# Fitting a minibinder to an atypical PilZ domain protein

How can a small protein cover a stretch of greasy helix while accommodating the charges along its edge? Leucines, isoleucine and valines lie beside lysine, arginine and acidic side chains at this site on a cyclic di-GMP receptor, an atypical PilZ domain-containing protein from a Pseudomonadota bacterium. Nothing here has been made or tested; all structures and binding effects are computed.

Target sequence: MLIIEASLPVAVSLPGQASTGSVVPGNLQLLRALNLLALGSHEHTDRSAPERANDMARIEAKLDMLLSLVGSLVTNNYPLPPAYPVQFSVELITVQFDQRFGLGDDVVVELYLSAEIPRPLILAARVSRAASASDRSSIAFETAPMDVAVRDEFERYIFLHHRRELAARAPMPS

Starting binder, 65 residues in three helices: SSEELRRIERGLDELTALARRLKVESPQNAPALRREIRAWRDEVRDGFRRNGPEAKAAVVEVLLQ

A model of the two together, with the target as the first chain:
Amino acid sequence: MLIIEASLPVAVSLPGQASTGSVVPGNLQLLRALNLLALGSHEHTDRSAPERANDMARIEAKLDMLLSLVGSLVTNNYPLPPAYPVQFSVELITVQFDQRFGLGDDVVVELYLSAEIPRPLILAARVSRAASASDRSSIAFETAPMDVAVRDEFERYIFLHHRRELAARAPMPS
Amino acid sequence: SSEELRRIERGLDELTALARRLKVESPQNAPALRREIRAWRDEVRDGFRRNGPEAKAAVVEVLLQ
């Protein structure tokens, strides 16, 4: 089972009190966008049509500028929660923060997977390990069963993220 | 085609201008601007879906809601 370790913006709240209780877009739409974006960042340039390649590059630059502008508008109206150390798989999310939750509590976890898209993945979960008063502030949340399409795209996200981390750390071949 | 790429580019230019206006717009005019943004978002999304890359269509749809 692959586990991602990162410092990510995350918020945990009781059901019905989530800051983004209206889910638009839903988890599936967000995960598909993130996964397509990971693949699309390495598209090949069509050498046989240089005018089209130039047009597409200009369009992509304009889209990048728009995403930056809109992202700042979103975060100005809906500030990101603080970033915390997290470890996560599809079934388990561990967050190192000082919030208090009881073992077995039902919660909603809002996890911001990408700075490019300041919209959270929103997961129903249950506290499976609470922080103790004498221990570090690390809380484990087991995710509730999710729609199979969402689960598949989330697994794919984790796989693609892990693959990119391995590629970024690979030594230069001799 | 070049004509479809120019339509996408025009839509992106319109969205950028509208987003900049929204940043400084009064609350009473913001709903009309948001409707206009959504109309151009749909035009750009559909243009990306027809002409690739599909990833850009997905990002436009998610971000401009």
């Amino acid at each position: 089972m692959l586990i991602i370790e990162a410092s990510l913006p995350v918020a945990v709240s009781l059901p019905g009190q989530a800051s983004t209780g209206s889910v638009v877009p839903g988890n599936l739409q967000l995960l598909r966008a993130l996964n397509l974006l990971a693949l699309g960042s390495h598209e090949h340039t069509d050498r046989s049509a240089p005018e089209r390649a130039n047009d597409m590059a200009r369009i992509e630059a304009k889209l990048d500028m728009l995403l930056s502008l809109v992202g700042s508008l979103v975060t100005n109206n809906y500030p990101l929660p603080p970033a915390y150390p997290v470890q996560f798989s599809v079934e388990l999310i561990t967050v190192q923060f000082d919030q208090r939750f009881g073992l077995g509590d039902d919660v909603v976890v809002e996890l911001y997977l990408s700075a490019e898209i300041p919209r959270p993945l929103i997961l129903a979960a249950r506290v499976s390990r609470a922080a103790s008063a004498s221990d570090r502030s690390s809380i484990a949340f087991e995710t509730a069963p999710m729609d199979v399409a969402v689960r598949d795209e989330f697994e794919r996200y984790i796989f693609l993220h892990h693959r990119r981390e391995l590629a970024a750390r690979a030594p230069m071949p001799s | 085609s070049s004509e479809e790429l120019r339509r996408i580019e025009r839509g992106l230019d319109e969205l950028t201008a509208l987003a900049r206006r929204l940043k400084v717009e009064s609350p009473q005019n913001a709903p009309a601007l948001r409707r206009e943004i959504r109309a151009w978002r749909d035009e750009v999304r559909d243009g990306f879906r027809r002409n690739g890359p599909e990833a850009k269509a997905a990002v436009v749809e998610v971000l401009l809601q």

Every substitution is in the binder, and each mutant is compared with the parent sequence, the best design so far.

## Leu5 to Ala and Lys23 to Leu

In helix 1, Leu5 packs against target Arg52, Met56 and Ile59, and Lys23 against target Leu73. Is this mutant predicted to bind more or less avidly?

Less avidly, it seems. Ala5 only grazes Ile59, while Leu23 still meets Leu73. Lost packing may matter in this combination, but neither substitution can be judged alone. Both are dropped.

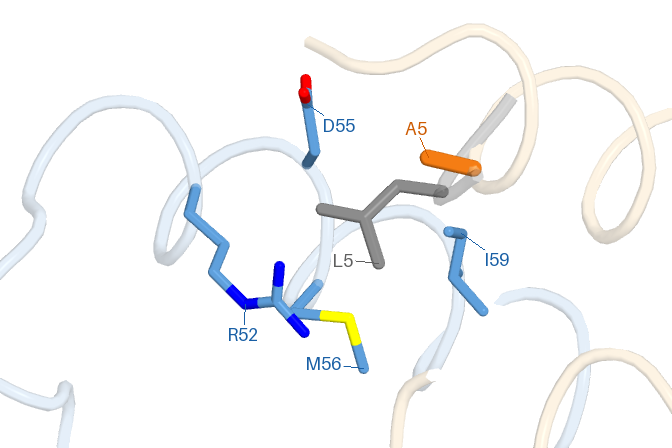
Leu5 to Ala near target Arg52, Met56 and Ile59, with the old side chain gray, the new orange and target residues blue. Each close-up shows one of several predicted models, with close polar atoms joined by dashes; the text counts only contacts that most of the models share.

## Glu9 to Arg and Glu61 to Phe

Glu9 forms salt bridges with target Arg58 and Lys62, while Glu61, in helix 3, brushes target Gln29. Would these substitutions be expected to raise or lower binding?

Lower it greatly, most likely. No reliable pose emerges, possibly because Arg9 brings positive charge toward two positive neighbors.

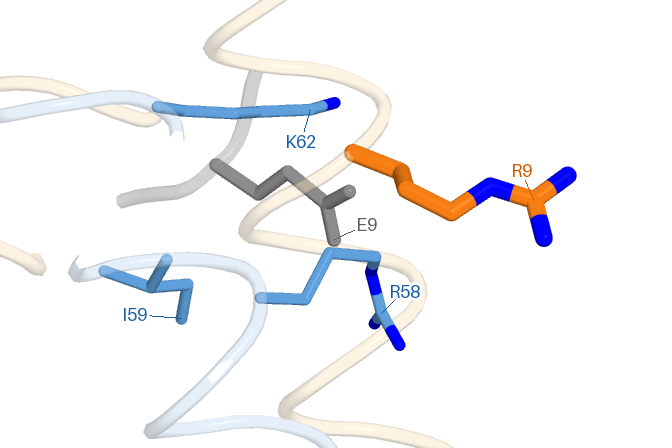
Glu9 to Arg, overlaid on the parent pose near target Arg58 and Lys62.

## Leu5 to Ala and Arg41 to Met

Leu5 rests on target Arg52, Met56 and Ile59; Arg41, in helix 2, has no steady partner. Is predicted binding increased, decreased or unchanged?

Increased, and both substitutions join the parent sequence. Ala5 touches target Asp55, and helix 3 gains packing on target Leu36 and Leu37, though some other contacts lapse. Met41 makes no steady contact, so any benefit from it may be indirect.

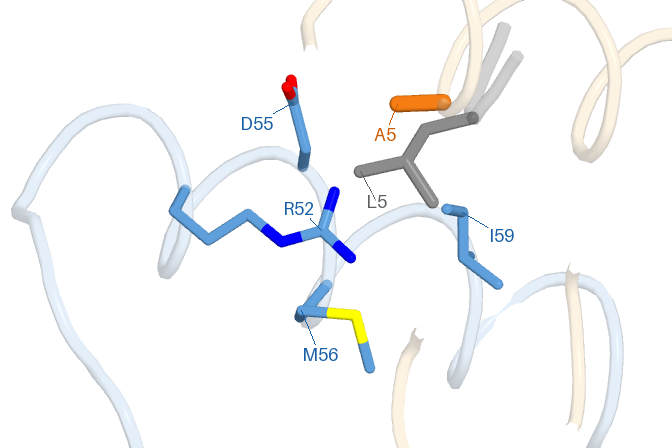
Leu5 to Ala beside target Arg52, Asp55, Met56 and Ile59.

## Lys23 to Leu and Lys56 to His

Lys23 touches target Leu73. Lys56, in helix 3, packs on target Glu60 and Leu63 and forms salt bridges with Glu60 and Asp64. Would ordering this mutant be expected to give a better binder?

Yes, a better one is predicted, and both substitutions are kept. Leu23 covers target Val70 and Leu73. His56 packs against target Leu63 and Leu67 and hydrogen-bonds to Asp64. Binder Pro27 now reaches target Asn77 and Tyr78, and binder Trp40 meets target Leu63. Wider nonpolar contact plausibly outweighs the lost salt bridges, though the credit cannot be divided.

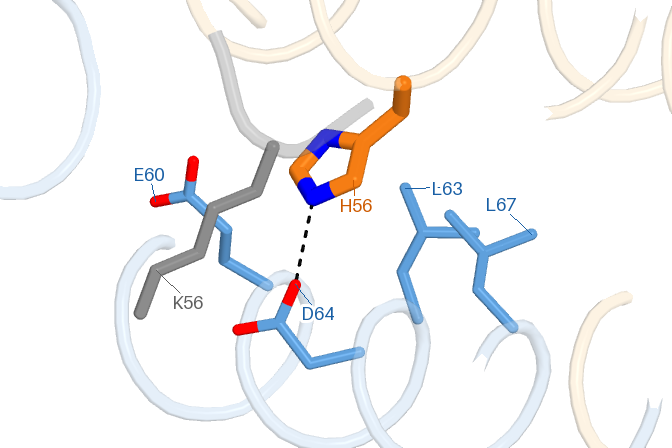
Lys56 to His near target Glu60, Leu63, Asp64 and Leu67, with the old binder overlaid on the new pose.

## Asp42 to Glu and Pro53 to Phe

Neither Asp42 in helix 2 nor Pro53 in helix 3 steadily touches the target. Might this mutant be a weaker binder?

Yes, far weaker by prediction. Glu42 remains uninvolved, while Phe53 meets target Arg52 and Met56. The binder shifts, losing target Val70 from Leu23 and both partners of Pro27. The added ring may pull it out of position.

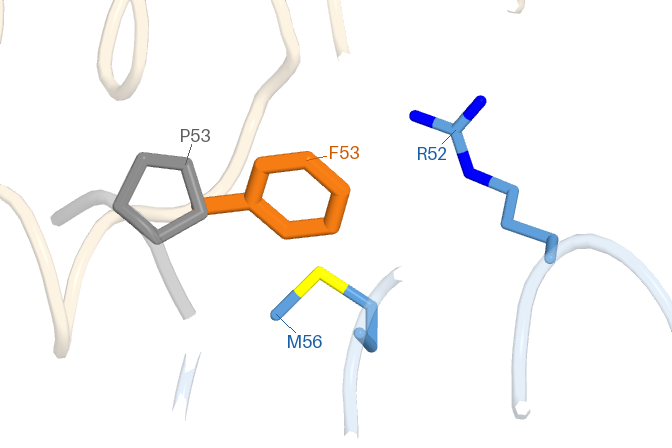
Pro53 to Phe beside target Arg52 and Met56.

## Leu15 to Phe and Leu18 to Glu

In helix 1, Leu15 packs on target Leu66, and Leu18 has no steady partner. Is modelled binding more or less avid?

Much less avid, it seems, with no dependable pose. Phenylalanine may fit poorly against Leu66, or the charge of Glu18 may disturb the binder's own fold.

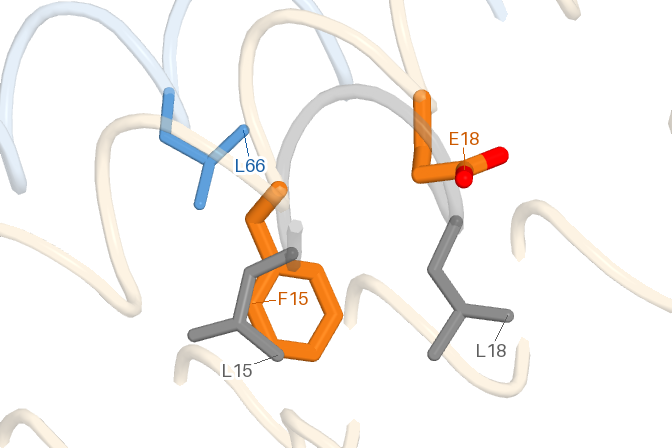
Leu15 to Phe and Leu18 to Glu, with target Leu66.

## Pro53 to Phe and Val59 to Ala

Pro53 has no steady contact, whereas Val59, in helix 3, nestles against target Leu37, Leu67 and Ile117. Should we expect this pair to raise or lower binding?

Lower it sharply, most likely. Phe53 meets target Met56, and the pose shifts. Ala59 only skims target Ala33, Leu63 and Leu67, probably leaving space that valine fills.

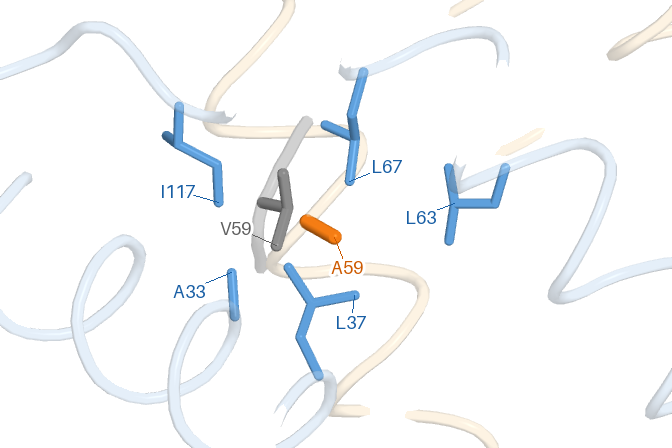
Val59 to Ala among target Ala33, Leu37, Leu67 and Ile117.

## Trp40 to His and Pro53 to Phe

Trp40, in helix 2, covers target Ile59 and Leu63; Pro53 lacks a steady partner. How would you classify the predicted effect on binding?

Greatly decreased. The smaller, more polar His40 loses its hold, and Phe53 meets target Met56. All three Phe53 mutants shift and shed the same contacts, which implicates that substitution without isolating it.

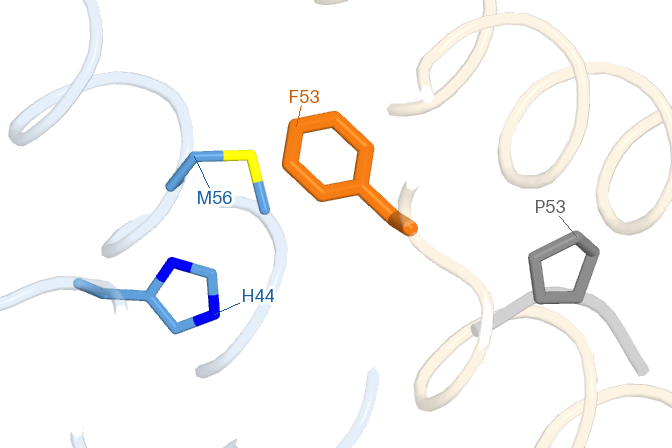
Pro53 to Phe near target His44 and Met56, with the old binder overlaid on the new pose.

## Leu15 to Asp and Val59 to Met

Leu15 touches target Leu66, and Val59 touches target Leu37, Leu67 and Ile117. Would ordering this mutant give a better binder?

No, a far worse one is predicted, without a credible pose. Aspartate puts charge against leucine, and methionine may be too long for the space valine occupies.

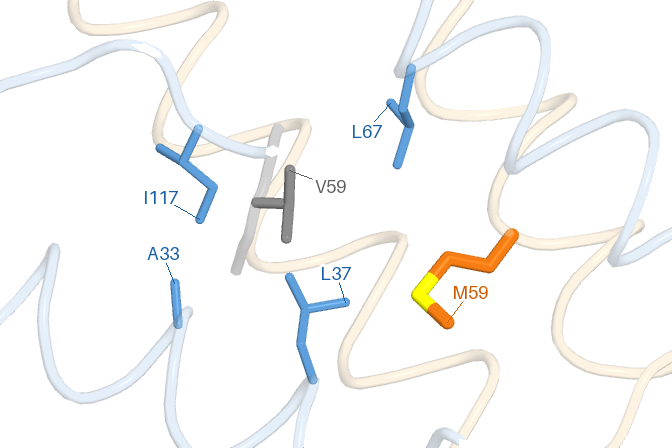
Val59 to Met, overlaid on the parent pose near target Leu37, Leu67 and Ile117.

## Asp13 to Tyr and Ile37 to Val

Asp13, in helix 1, pairs with target Lys62; Ile37, in helix 2, packs on target Leu66. Might these changes weaken binding?

Yes, severely, the prediction suggests. No pose is trustworthy. Tyrosine cannot supply the salt bridge and valine has less reach, so either could contribute.

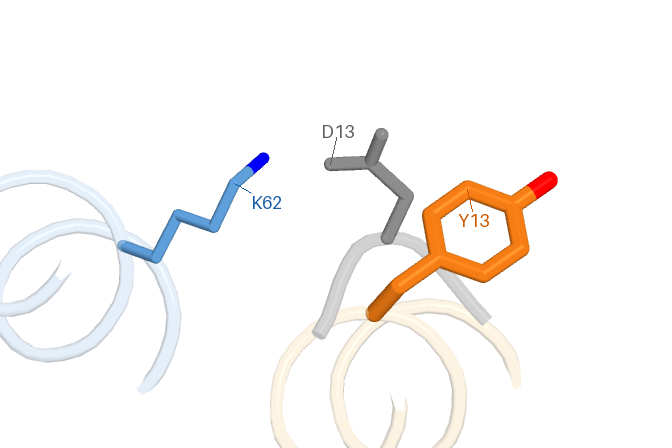
Asp13 to Tyr beside target Lys62.

## Glu9 to Trp and Thr16 to Ile

Glu9 pairs with target Arg58 and Lys62, while Thr16, also in helix 1, grazes target Leu66 and Leu69. Is the mutant predicted to bind more or less avidly?

Far less avidly, it seems. Trp9 still touches both basic residues, and Ile16 packs on target Lys62, Met65, Leu66 and Leu69. That packing apparently cannot repay the lost salt bridges and the contacts surrendered by binder Leu23 and Pro27.

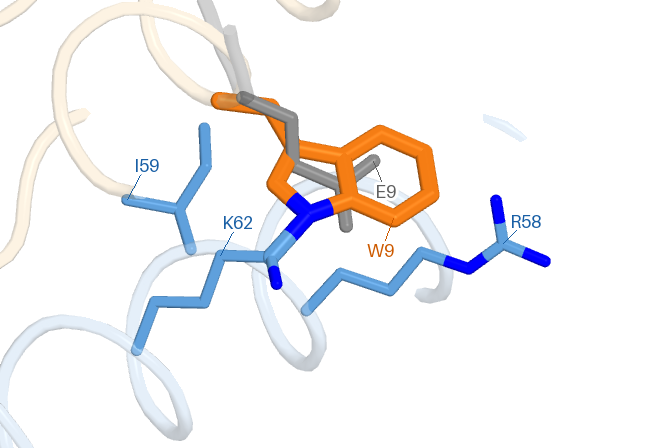
Glu9 to Trp beside target Arg58, Ile59 and Lys62.

## Leu15 to Ile and Gln65 to Ile

Leu15 meets target Leu66, and the terminal Gln65 lies against target Val23 and Pro25. Would these substitutions be expected to raise or lower binding?

Lower it greatly, most likely, as no convincing pose appears. Isoleucine preserves the greasiness of position 15, so shape may matter there, unless Ile65 is responsible.

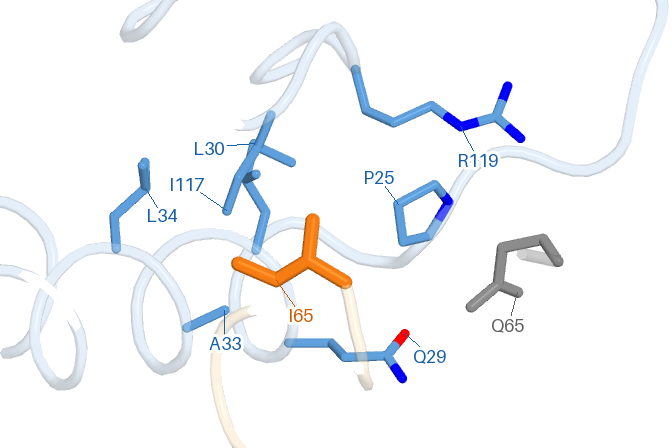
Gln65 to Ile, overlaid on the parent pose near target Pro25, Gln29 and Leu30.

## Gly47 to Asp and Leu63 to Ile

Gly47, in helix 2, makes a backbone hydrogen bond to target Arg52. Binder Leu63, in helix 3, packs on target Val70, Gly71, Ile117 and Pro118, and its backbone bonds to Arg119. Is computed binding increased, decreased or unchanged?

Greatly decreased. Ile63 keeps most contacts, trading Gly71 for Val74, but Asp47 loses Arg52. Glycine may allow a backbone shape that aspartate disfavors.

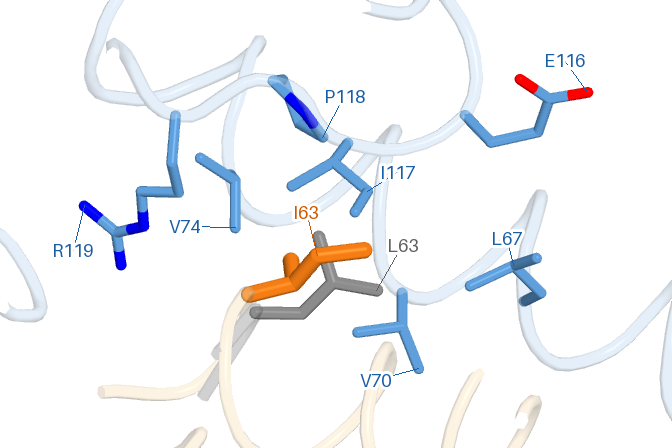
Binder Leu63 to Ile among target Val70, Val74, Ile117 and Pro118.

## Leu12 to Phe and Glu54 to Val

Leu12, in helix 1, packs on target Lys62 and Leu63; Glu54, in helix 3, on target Leu36. Would ordering this mutant give a better binder?

No, a much worse one is expected. Val54 retains Leu36, but Phe12 leaves target Leu63 for Met65 and Leu66. Binder Glu9 loses its salt bridge to Lys62, perhaps displaced by the larger ring.

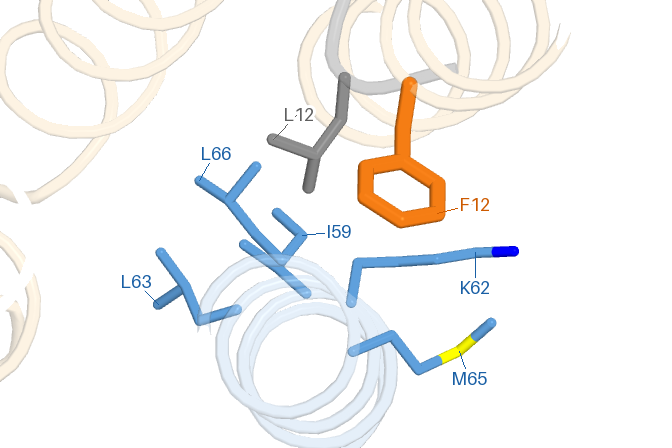
Leu12 to Phe near target Lys62, Leu63, Met65 and Leu66.

## Met41 to Ser and Ala55 to Met

In the current parent sequence, Met41 touches target Leu63, and Ala55, in helix 3, sits against target Leu36 and Leu37. Might this mutant be a weaker binder?

Yes, far weaker in the model. Ser41 loses contact and Met55 keeps only Leu36. Serine may be too short, and methionine too bulky for such close helix packing.

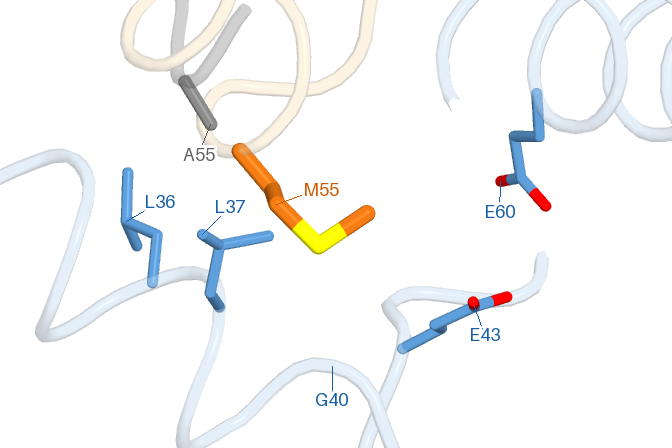
Ala55 to Met beside target Leu36 and Leu37.

## His56 to Lys and Leu63 to Gln

His56 contacts target Leu63, Asp64 and Leu67, while binder Leu63 lies against target Val70, Gly71, Ile117 and Pro118. Is predicted binding more or less avid?

Much less avid, it seems, although Lys56 restores salt bridges to target Glu60 and Asp64. Gln63 loses Gly71, Pro118 and the backbone bond to target Arg119; its polar amide probably suits this greasy patch poorly.

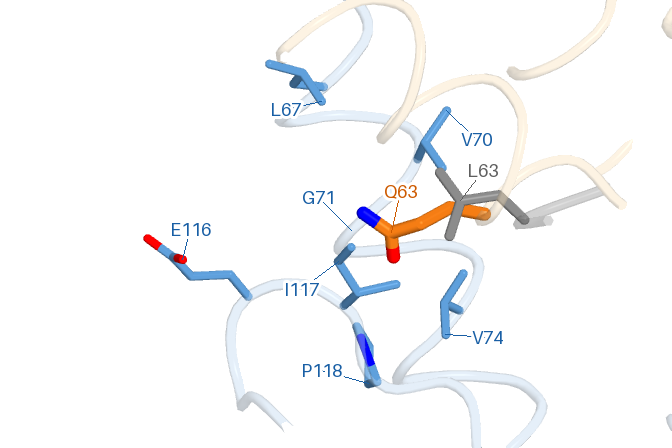
Binder Leu63 to Gln among target Val70, Gly71, Ile117 and Pro118.

## Ala19 to Trp and Phe48 to Tyr

Ala19, in helix 1, brushes target Leu66, Leu69, Val70 and Leu73. Phe48, in a loop, packs on target Met56 and Ile59. Should we expect these substitutions to raise or lower binding?

Lower it steeply, most likely; the pose becomes uncertain. Tryptophan may overcrowd the helices, and tyrosine may bury an unpaired hydroxyl.

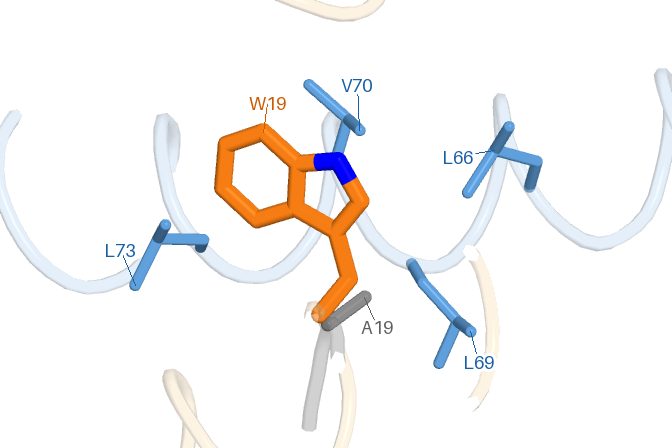
Ala19 to Trp near target Leu66, Leu69, Val70 and Leu73.

## Leu15 to Asn and Pro27 to Ile

Leu15 rests on target Leu66, and Pro27, in helix 2, on target Asn77 and Tyr78. How would you classify the modelled effect on binding?

Greatly decreased, with no reliable pose. All four Leu15 replacements share this result, suggesting a need for leucine's shape and greasiness, though each has a companion substitution. Losing proline's rigidity could also contribute.

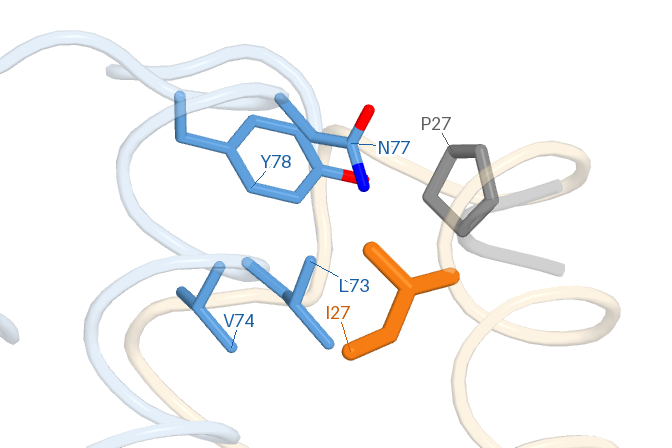
Pro27 to Ile, overlaid on the parent pose near target Asn77 and Tyr78.

## Arg50 to Gln and His56 to Phe

Arg50, in a loop, grazes target His44. His56 packs on target Leu63 and Leu67 and hydrogen-bonds to Asp64. Would ordering this mutant give a better binder?

No, a far worse one is predicted, with no dependable placement. Phenylalanine keeps a ring but cannot hydrogen-bond to Asp64, a plausible cost, although Gln50 may share the blame.

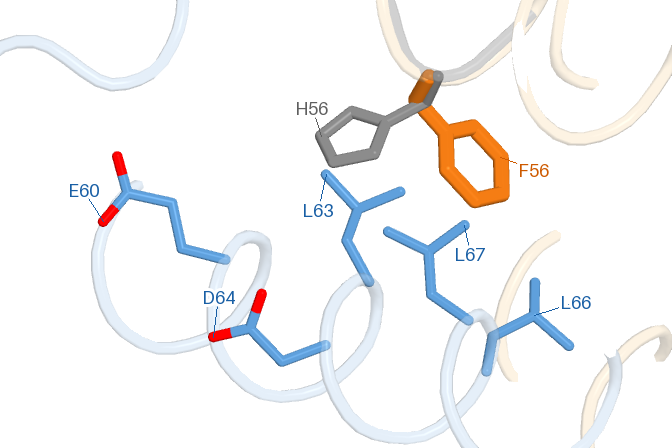
His56 to Phe near target Leu63, Asp64 and Leu67.

## What this target wants

The best design carries Leu5 to Ala, Lys23 to Leu, Arg41 to Met and Lys56 to His. It is predicted to bind far better than the starting binder, with a confidently modelled interface.

Final sequence: SSEEARRIERGLDELTALARRLLVESPQNAPALRREIRAWMDEVRDGFRRNGPEAHAAVVEVLLQ

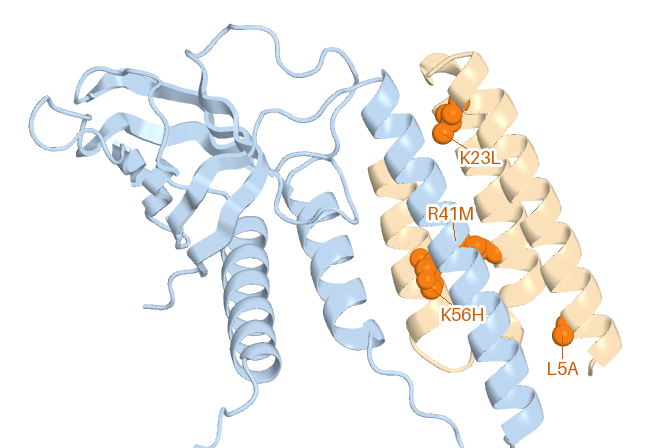
The final complex, with the target pale blue, the binder pale orange and side chains that differ from the start as orange spheres.

Because substitutions come in pairs, individual preferences remain inferences. The predictions favor nonpolar coverage of the target helix from Ile59 to Leu73, supplied by binder Leu12, Leu15, Leu23, Ile37, Trp40, Met41 and Phe48. Binder Pro27 extends that coverage to target Asn77 and Tyr78, contacts that many weaker-predicted mutants lose in whole or part.

On helix 3, they favor a small Ala55 against target Leu36 and Leu37, with Val59 and binder Leu63 reaching target Ile117. At the charged edges, they favor acidic residues at binder positions 9 and 13 facing target Arg58 and Lys62, and a histidine at 56 that both packs and hydrogen-bonds.

They disfavor bulk at binder positions 12, 19, 53 and 55, polar replacements at 15, 40 and 63, and replacing Gly47. An added contact seems of little use when it costs the binder its fit elsewhere.